The starting design was a nanobody (VHH) modelled against a DUF4440 domain-containing protein from Candidatus Koribacter versatilis.

Target sequence: MSSVEDEIRRVEERLRIAQLHCDPKVLDQLLDERMLLLSDGQPYFAKARIMEMYAPHAGPHLKSIHWRDSKIINFGTAAIVICRGEYISDQFNISLEFMRFWLHKGGQWKLIAGTISQPTTD

Starting design: QVQLVESGGGSVQAGGSLRLSCAASGSIFRIIVVGWYRQAPGKQRELVAAIYLNGSTKYADFVKGRFTISRDNAKNTVYLQMNSLKPEDTAVYYCKASKLLGAVGPLAYDYWGQGTQVTVSS

In silico complex, binder last:
């Protein structure tokens, strides 16, 4: 039992719901100002781009998001989450592999980095 | 990241046909929709047709059965078959691919090709 792991499960759920409902206020609270995203070979500072993309009617309408097979690696003031994310809409169903890096700072958990990759086909 | 290369444009007489191709390369594993857009001089860029990951399609009203969007997944290529061309179809045609931004939201970023000129003379 660890309070860090429970806290991480809570922010992971907040992230899922905020994405599903396009809630920029919650995303702003969760994302660090210098968050790095590695999705296509080169990391980039993603927060400003993400926040701009939350304009009204932006992006695809999702029916559900699921975090599958989540593993939390606890470092005390930091944690790494590895999971498979399923994104489901009327027009697509896609699975992605995630690694998310959380840092506890200023009394709250902030997402400081993440990676997106293609699922392996074992 | 994602590169889109359009081809198949050119000049044709009214009533003629052209087939545009959009070949995608790079990190394409989470592209959820590919579309064709056009822009005539002095006008706004407008949707012509789109094809989603599940194969469903959308057409602008002015297309009305004259154009067909299709794809070849083995070649990572989307086609626009344009029949019964009219002078008002004269424009630069652009391919757009929308890629799911999975780490933090349901939003997608768009990648654009450089465009291919279609000219329809009366």
């Amino acid at each position: 039992m660890s309070s860090v792991e429970d806290e991480i499960r809570r922010v992971e759920e907040r992230l899922r719901i905020a994405q599903l409902h396009c809630d920029p206020k919650v995303l702003d609270q969760l994302l660090d100002e210098r968050m790095l995203l590695l999705s296509d070979g080169q990391p980039y500072f993603a927060k400003a781009r993400i926040m701009e993309m939350y304009a009204p009617h932006a992006g695809p309408h999702l029916k559900s998001i699921h975090w599958r097979d989540s593993k939390i690696i606890n470092f005390g003031t930091a944690a790494i989450v590895i999971c498979r994310g399923e994104y489901i809409s009327d027009q697509f169903n896609i699975s992605l592999e995630f690694m998310r890096f959380w840092l506890h700072k200023g009394g709250q958990w902030k997402l400081i980095a993440g990676t997106i990759s293609q699922p392996t086909t074992d | 990241q994602v590169q889109l290369v359009e081809s198949g444009g050119g000049s044709v007489q009214a009533g003629g046909s052209l087939r545009l191709s959009c070949a995608a390369s790079g990190s394409i594993f989470r592209i959820i929709v590919v579309g064709w857009y056009r822009q005539a001089p002095g006008k706004q860029r407008e949707l012509v047709a789109a094809i989603y990951l599940n194969g469903s399609t959308k057409y602008a009203d002015f297309v009305k059965g004259r154009f067909t969007i299709s794809r070849d997944n083995a070649k990572n290529t989307v086609y626009l078959q344009m029949n019964s061309l009219k002078p008002e179809d004269t424009a630069v045609y652009y391919c757009k691919a929308s890629k799911l931004l999975g780490a933090v939201g349901p939003l997608a970023y768009d990648y654009w090709g450089q465009g291919t000129q279609v000219t329809v003379s009366s």

Residues are numbered sequentially along each chain, not by an antibody scheme. The binder's CDR3 lay among the target's helices and strands, contacting Gln19, Met53, Tyr54, Tyr87, Phe98 and Ile116. CDR1 met target Asp40 and Leu96, while CDR2 rested against the target loop containing Gln91 and Phe92. All structures and outcomes here were computed, and real binding may differ. Each design was compared with the parent sequence, the best obtained up to that point.

With Arg30Trp, Ser56Tyr and Leu100Tyr, the binder's predicted grip on the target was looser than before. In the parent, Arg30 formed a salt bridge with target Asp40, Leu100 lay against target Tyr87, and Ser56 only grazed target Gln91. Tryptophan cannot supply that charge pair, but without a reliable pose the cause remained uncertain.

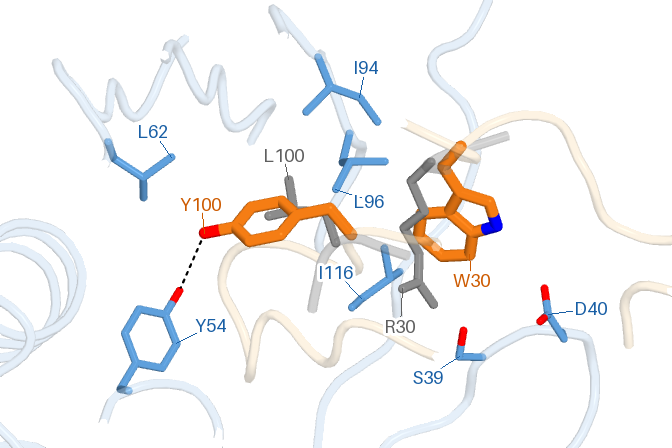
Arg30Trp and Leu100Tyr near target Asp40, Leu96 and Ile116, with old side chains gray, new ones orange and target residues blue. In every panel, a dashed line is a polar contact in that particular model; the discussion ignores those that don't recur across predictions.

Phe29Thr and Tyr111Thr, placed in the parent sequence, shifted predicted binding unfavorably. Binder Phe29 had covered target Leu96, Ser117 and Gln118, whereas Tyr111 hardly reached target Asp40. Losing the phenyl ring plausibly mattered, although the variant could not be placed with confidence.

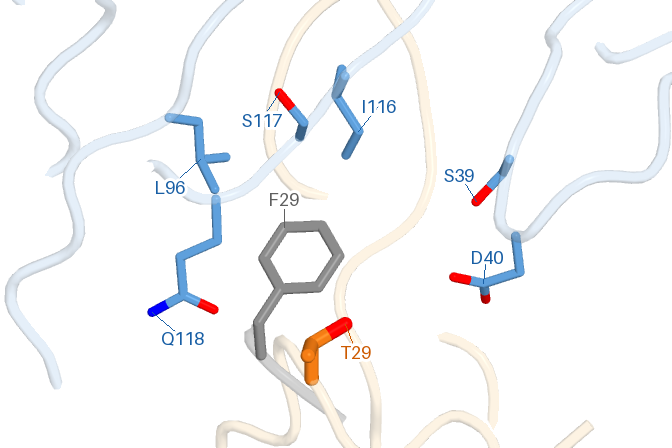
Phe29Thr with target Leu96, Ser117 and Gln118.

Leu100Pro and Ala108Gly within CDR3 were predicted to disfavor binding. Leu100 had contacted target Tyr87, and Ala108 had brushed target Met53, Gly59 and Pro60. Proline restricts a backbone and glycine loosens it, so the loop may have changed shape; no dependable pose was available to confirm this.

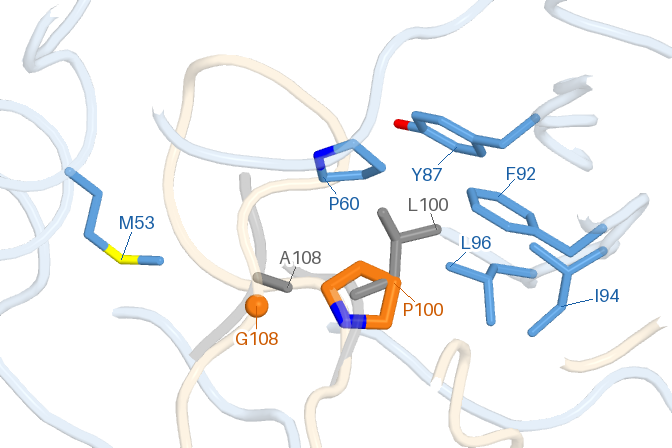
Leu100Pro and Ala108Gly, laid onto the parent pose, with target Met53, Pro60 and Tyr87.

The Arg30Tyr and Tyr109Trp variant was expected to hold the target more loosely. These replacements removed the charged partner of target Asp40 and a tyrosine that had hydrogen-bonded to target Tyr44 and lain against Met53. The variant's placement was uncertain, and the effects could not be separated.

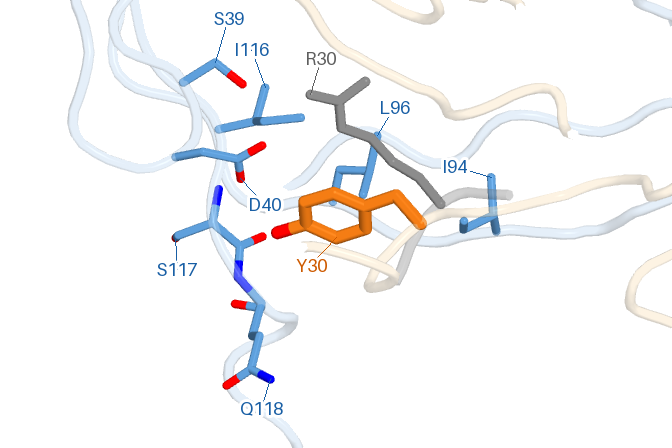
Arg30Tyr with target Ser39, Asp40, Leu96 and Ile116.

Introducing Leu100Asp and Leu107Val moved predicted binding in an unfavorable direction. Both leucines had made nonpolar contacts, Leu100 with target Tyr87 and Leu107 with target Met53, Tyr54 and Ala58. A carboxylate and a shorter side chain probably suited these surfaces less, though no trustworthy pose emerged.

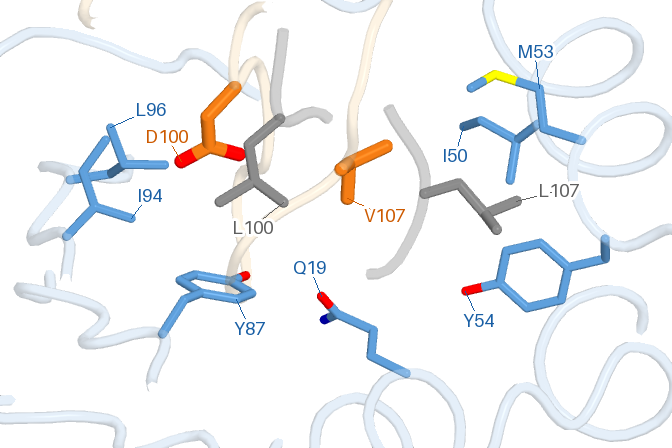
Leu100Asp and Leu107Val, laid onto the parent pose, with target Met53, Tyr54 and Tyr87.

Tyr111Ile in CDR3 favored binding in the prediction. The tyrosine had only skimmed target Asp40, and the isoleucine made no persistent target contact, so the contacts did not explain the gain. This design became the parent sequence.

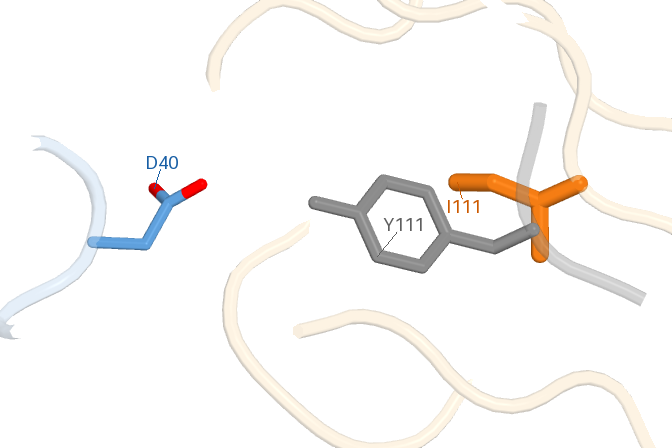
Tyr111Ile with target Asp40.

The modelled grip of the Leu100Tyr and Leu107Ile variant was far looser than the parent's. The leucines had rested on target Tyr87 and on target Met53 and Tyr54, respectively. No reliable pose was obtained, as in every earlier design that replaced binder Leu100.

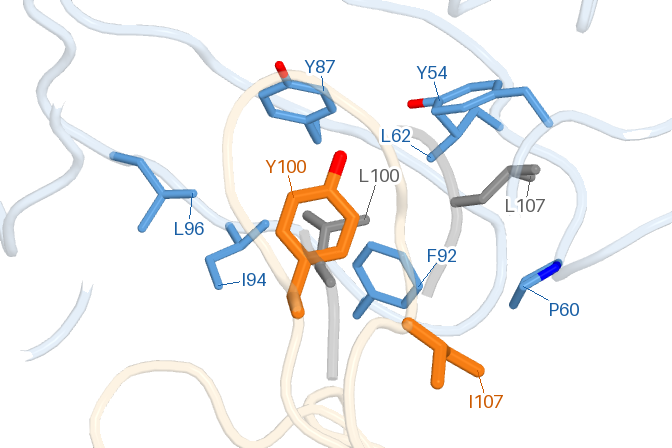
Leu100Tyr and Leu107Ile with target Tyr54, Pro60 and Tyr87.

Ala103Leu and Ala108Val shifted predicted binding favorably. Ala103 had touched target Phe98 and Ile116; leucine kept these contacts and extended to target Leu37, Arg100 and Gly114, with backbone hydrogen bonds to Gln19 and Tyr87. Val108 settled against target Pro60, which alanine had scarcely reached. Both larger side chains appeared to fill available space, and both were carried forward.

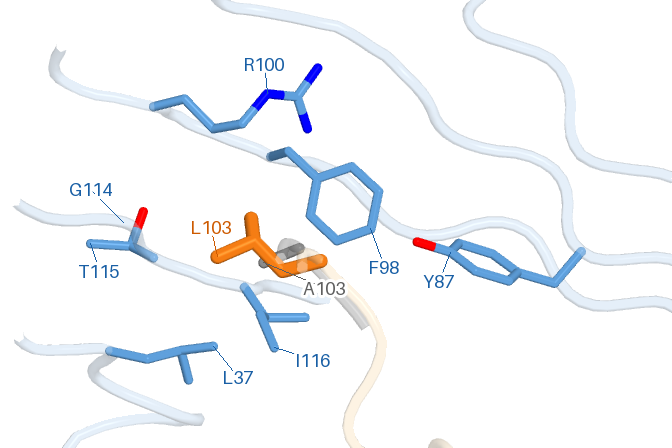
Ala103Leu with target Leu37, Phe98, Arg100 and Ile116.

Gly102Leu and Leu103Phe were predicted to disfavor binding strongly. Leu102 pressed against target Tyr87, Leu96, Phe98 and Ile116, which glycine had only grazed. Phe103 reached target Met35, Ile50 and Leu111 but left Phe98, and the backbone hydrogen bonds to target Gln19 and Tyr87 passed from position 103 to 102. The combined bulk may have displaced the loop.

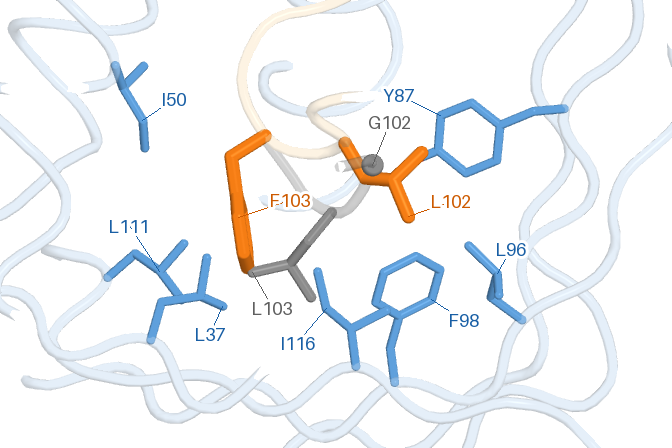
Gly102Leu and Leu103Phe with target Leu37, Tyr87, Phe98 and Ile116.

With Val108Gly and Tyr109Phe, the computed hold on the target was much looser. Val108 had contacted target Pro60, and Tyr109 target Phe45. Losing the valine side chain or the tyrosine hydroxyl could have contributed, but the pose was too uncertain to interpret.

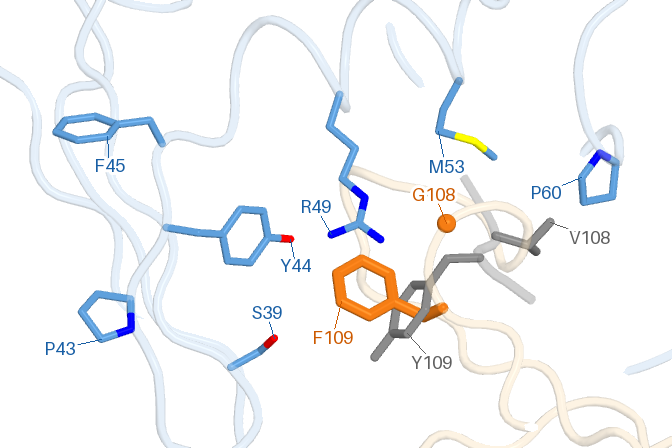
Val108Gly and Tyr109Phe with target Tyr44, Phe45 and Pro60.

Gly102Ala and Leu107Ile left predicted binding about where it was, and were not retained. Ala102 gained contact with target Tyr87 and Phe98, and Ile107 kept leucine's contacts with target Met53 and Tyr54. Binder Val104 lost a backbone hydrogen bond to target Tyr54, perhaps offsetting the added packing.

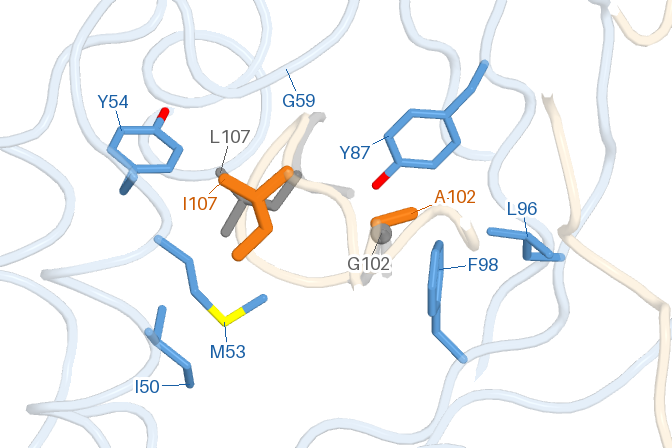
Gly102Ala and Leu107Ile with target Met53, Tyr54, Tyr87 and Phe98.

Phe29Ser, Leu101Val and Tyr109Glu together greatly disfavored modelled binding. Of the target surface that Phe29 had covered, including Ile94, Leu96 and Pro119, serine kept only Gln118. Val101 and Glu109 made only glancing contacts, giving up target Phe45, and binder Leu103 lost its backbone hydrogen bonds. Widespread loss of nonpolar contact was a likely cause.

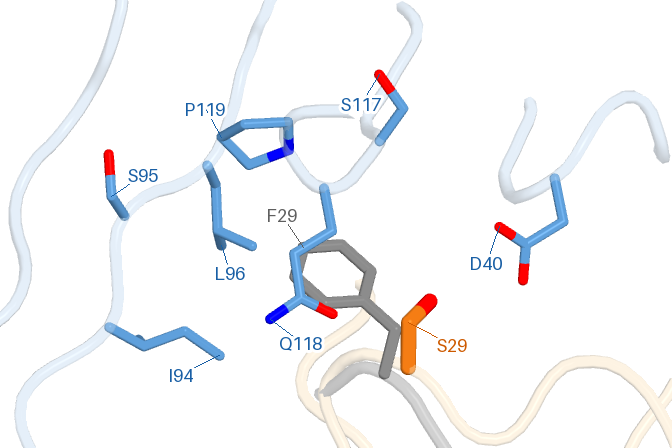
Phe29Ser with target Ile94, Leu96, Gln118 and Pro119.

The Asn54Leu and Gly105Ser variant's predicted grip was tighter than before. In CDR2, Leu54 gave up a hydrogen bond to the backbone of target Asp90, kept the backbone pairing with Gln91 and added contact with Phe92. Ser105 preserved glycine's backbone hydrogen bond to target Gln19, while binder Val104 gained target Leu15 and Leu31. Neither replacement could be credited alone, and both entered the parent sequence.

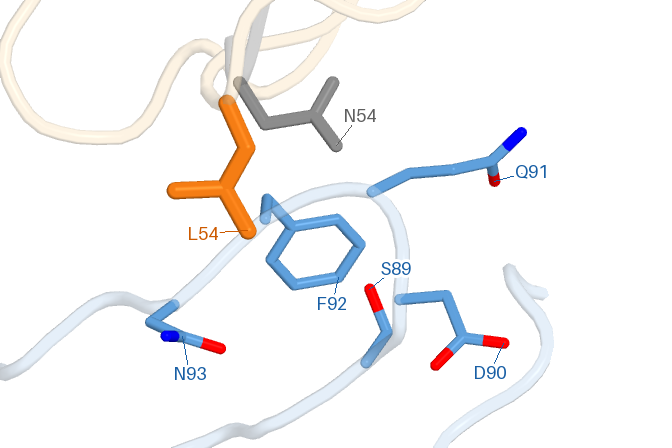
Asn54Leu with target Asp90, Gln91 and Phe92.

Leu54Asn, Pro106Ala and Tyr109Ile, placed in that parent, shifted computed binding favorably. The restored asparagine again bonded to the backbone of target Asp90, and Ala106 lay against target Gln19 as proline had. Ile109 packed against target Phe45, whereas tyrosine had by then only brushed Met53. Binder Arg30 and Lys99 lost their salt bridges to target Asp40, suggesting that these were dispensable. All three replacements were carried forward.

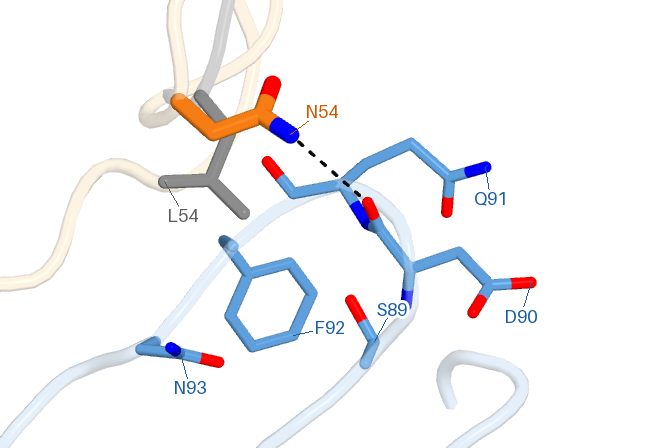
Leu54Asn with target Asp90, Gln91 and Phe92.

Phe29Arg, Ala106Leu and Ile109Phe were expected to disfavor binding markedly. They put a charge where Phe29 had covered target Leu96 and Ile116, and enlarged the side chains facing target Gln19 and Phe45. With no credible pose, neither the charge nor the bulk could be singled out.

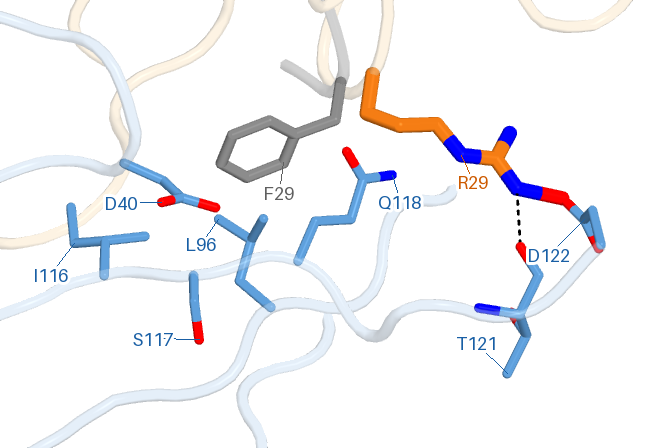
Phe29Arg with target Asp40, Leu96, Ile116 and Gln118.

Leu103Asp and Ser105Gly loosened the predicted grip. Asp103 formed a salt bridge with target Arg100 but lost leucine's contacts with target Leu37, Gly114 and Thr115, and Gly105 lacked serine's hydrogen bond to target Tyr54. The binder's salt bridges to target Asp40 also returned. These charge pairs apparently did not repay the lost contacts and the cost of stripping water from a carboxylate.

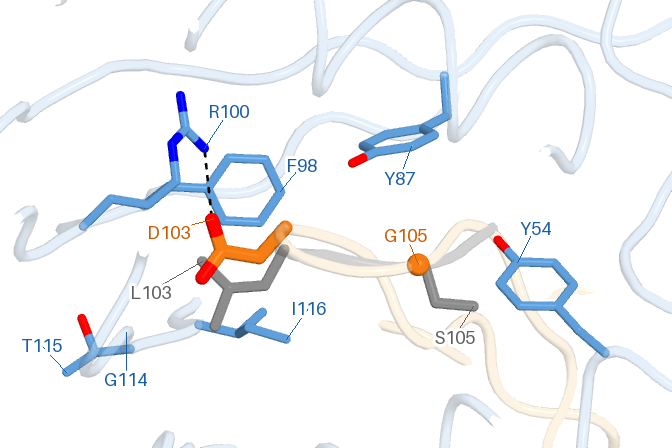
Leu103Asp and Ser105Gly with target Tyr54, Phe98, Arg100 and Ile116.

Adding Leu100Arg and Leu101Ile to the parent sequence shifted predicted binding sharply for the worse. The binder adopted a different pose. Its Arg100 found no stable partner, where leucine had contacted target Pro60 and Tyr87, and position 101 moved from target Tyr44, Phe45 and Met53 to Phe92 and Ile94. The two leucines may therefore have helped seat the loop.

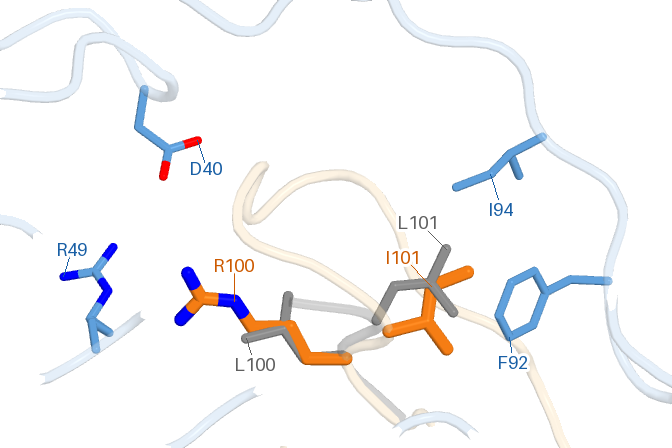
Leu100Arg and Leu101Ile, with the old binder laid onto the new pose, near target Asp40, Arg49, Phe92 and Ile94.

Ser27Thr, Gly102Leu and Val104Ala strongly disfavored binding in the prediction. Thr27 kept the hydrogen bond to target Asp40. Leu102 contacted target Tyr87, Leu96 and Phe98 but lost glycine's backbone bond to Tyr44, and Ala104 exchanged valine's contacts with target Leu31, Leu37 and Leu111 for Ile50. Binder Leu100 and Leu103 also lost interactions with target Tyr87, again suggesting that bulk at position 102 displaced its neighbors.

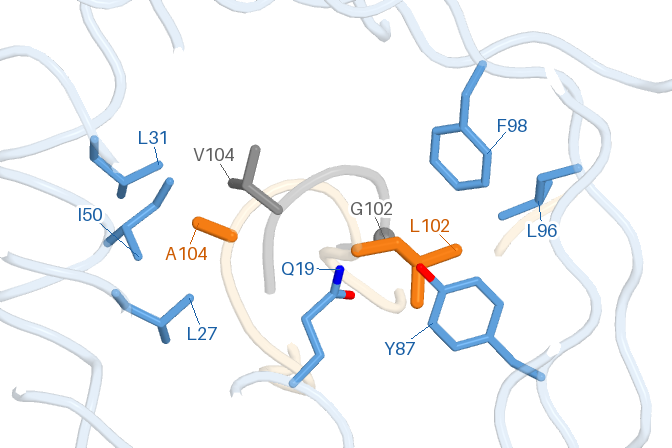
Gly102Leu and Val104Ala with target Leu31, Ile50, Tyr87 and Phe98.

The best design overall carried Ala103Leu, Gly105Ser, Pro106Ala, Ala108Val, Tyr109Ile and Tyr111Ile, all in CDR3. It was predicted to bind far better than the starting design, with a confidently modelled interface.

Final design: QVQLVESGGGSVQAGGSLRLSCAASGSIFRIIVVGWYRQAPGKQRELVAAIYLNGSTKYADFVKGRFTISRDNAKNTVYLQMNSLKPEDTAVYYCKASKLLGLVSALVIDIWGQGTQVTVSS

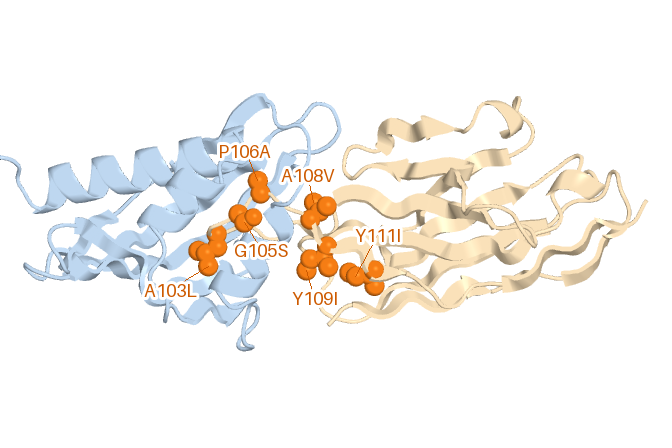
The final complex, with the target pale blue, the binder pale orange and side chains differing from the start as orange spheres.

Because most replacements were made in combination, preferences at individual positions remained inferences. The predictions favored a largely aliphatic CDR3, with Leu103 against target Leu37, Phe98 and Ile116, and Val104 against target Leu31, Leu37 and Leu111. They also favored leucines at 100, 101 and 107 facing target Tyr87, Phe45 and Met53, respectively, and the branched Val108 and Ile109 on target Pro60 and Phe45. Small residues suited binder positions 102, 105 and 106, with Ser105 bonding to target Tyr54. Outside CDR3, the favored binder kept aromatic Phe29 and long-chained Arg30 over target Leu96 and Ile116, and polar Ser27 and Asn54 bonding to target Asp40 and Asp90.

The predictions argued against replacing binder Phe29 or Leu100, and against leucine at 102, phenylalanine or aspartate at 103, and aromatic residues at 30. Overall, they favored closely fitted nonpolar side chains and preserved backbone hydrogen bonds over extra bulk or added salt bridges.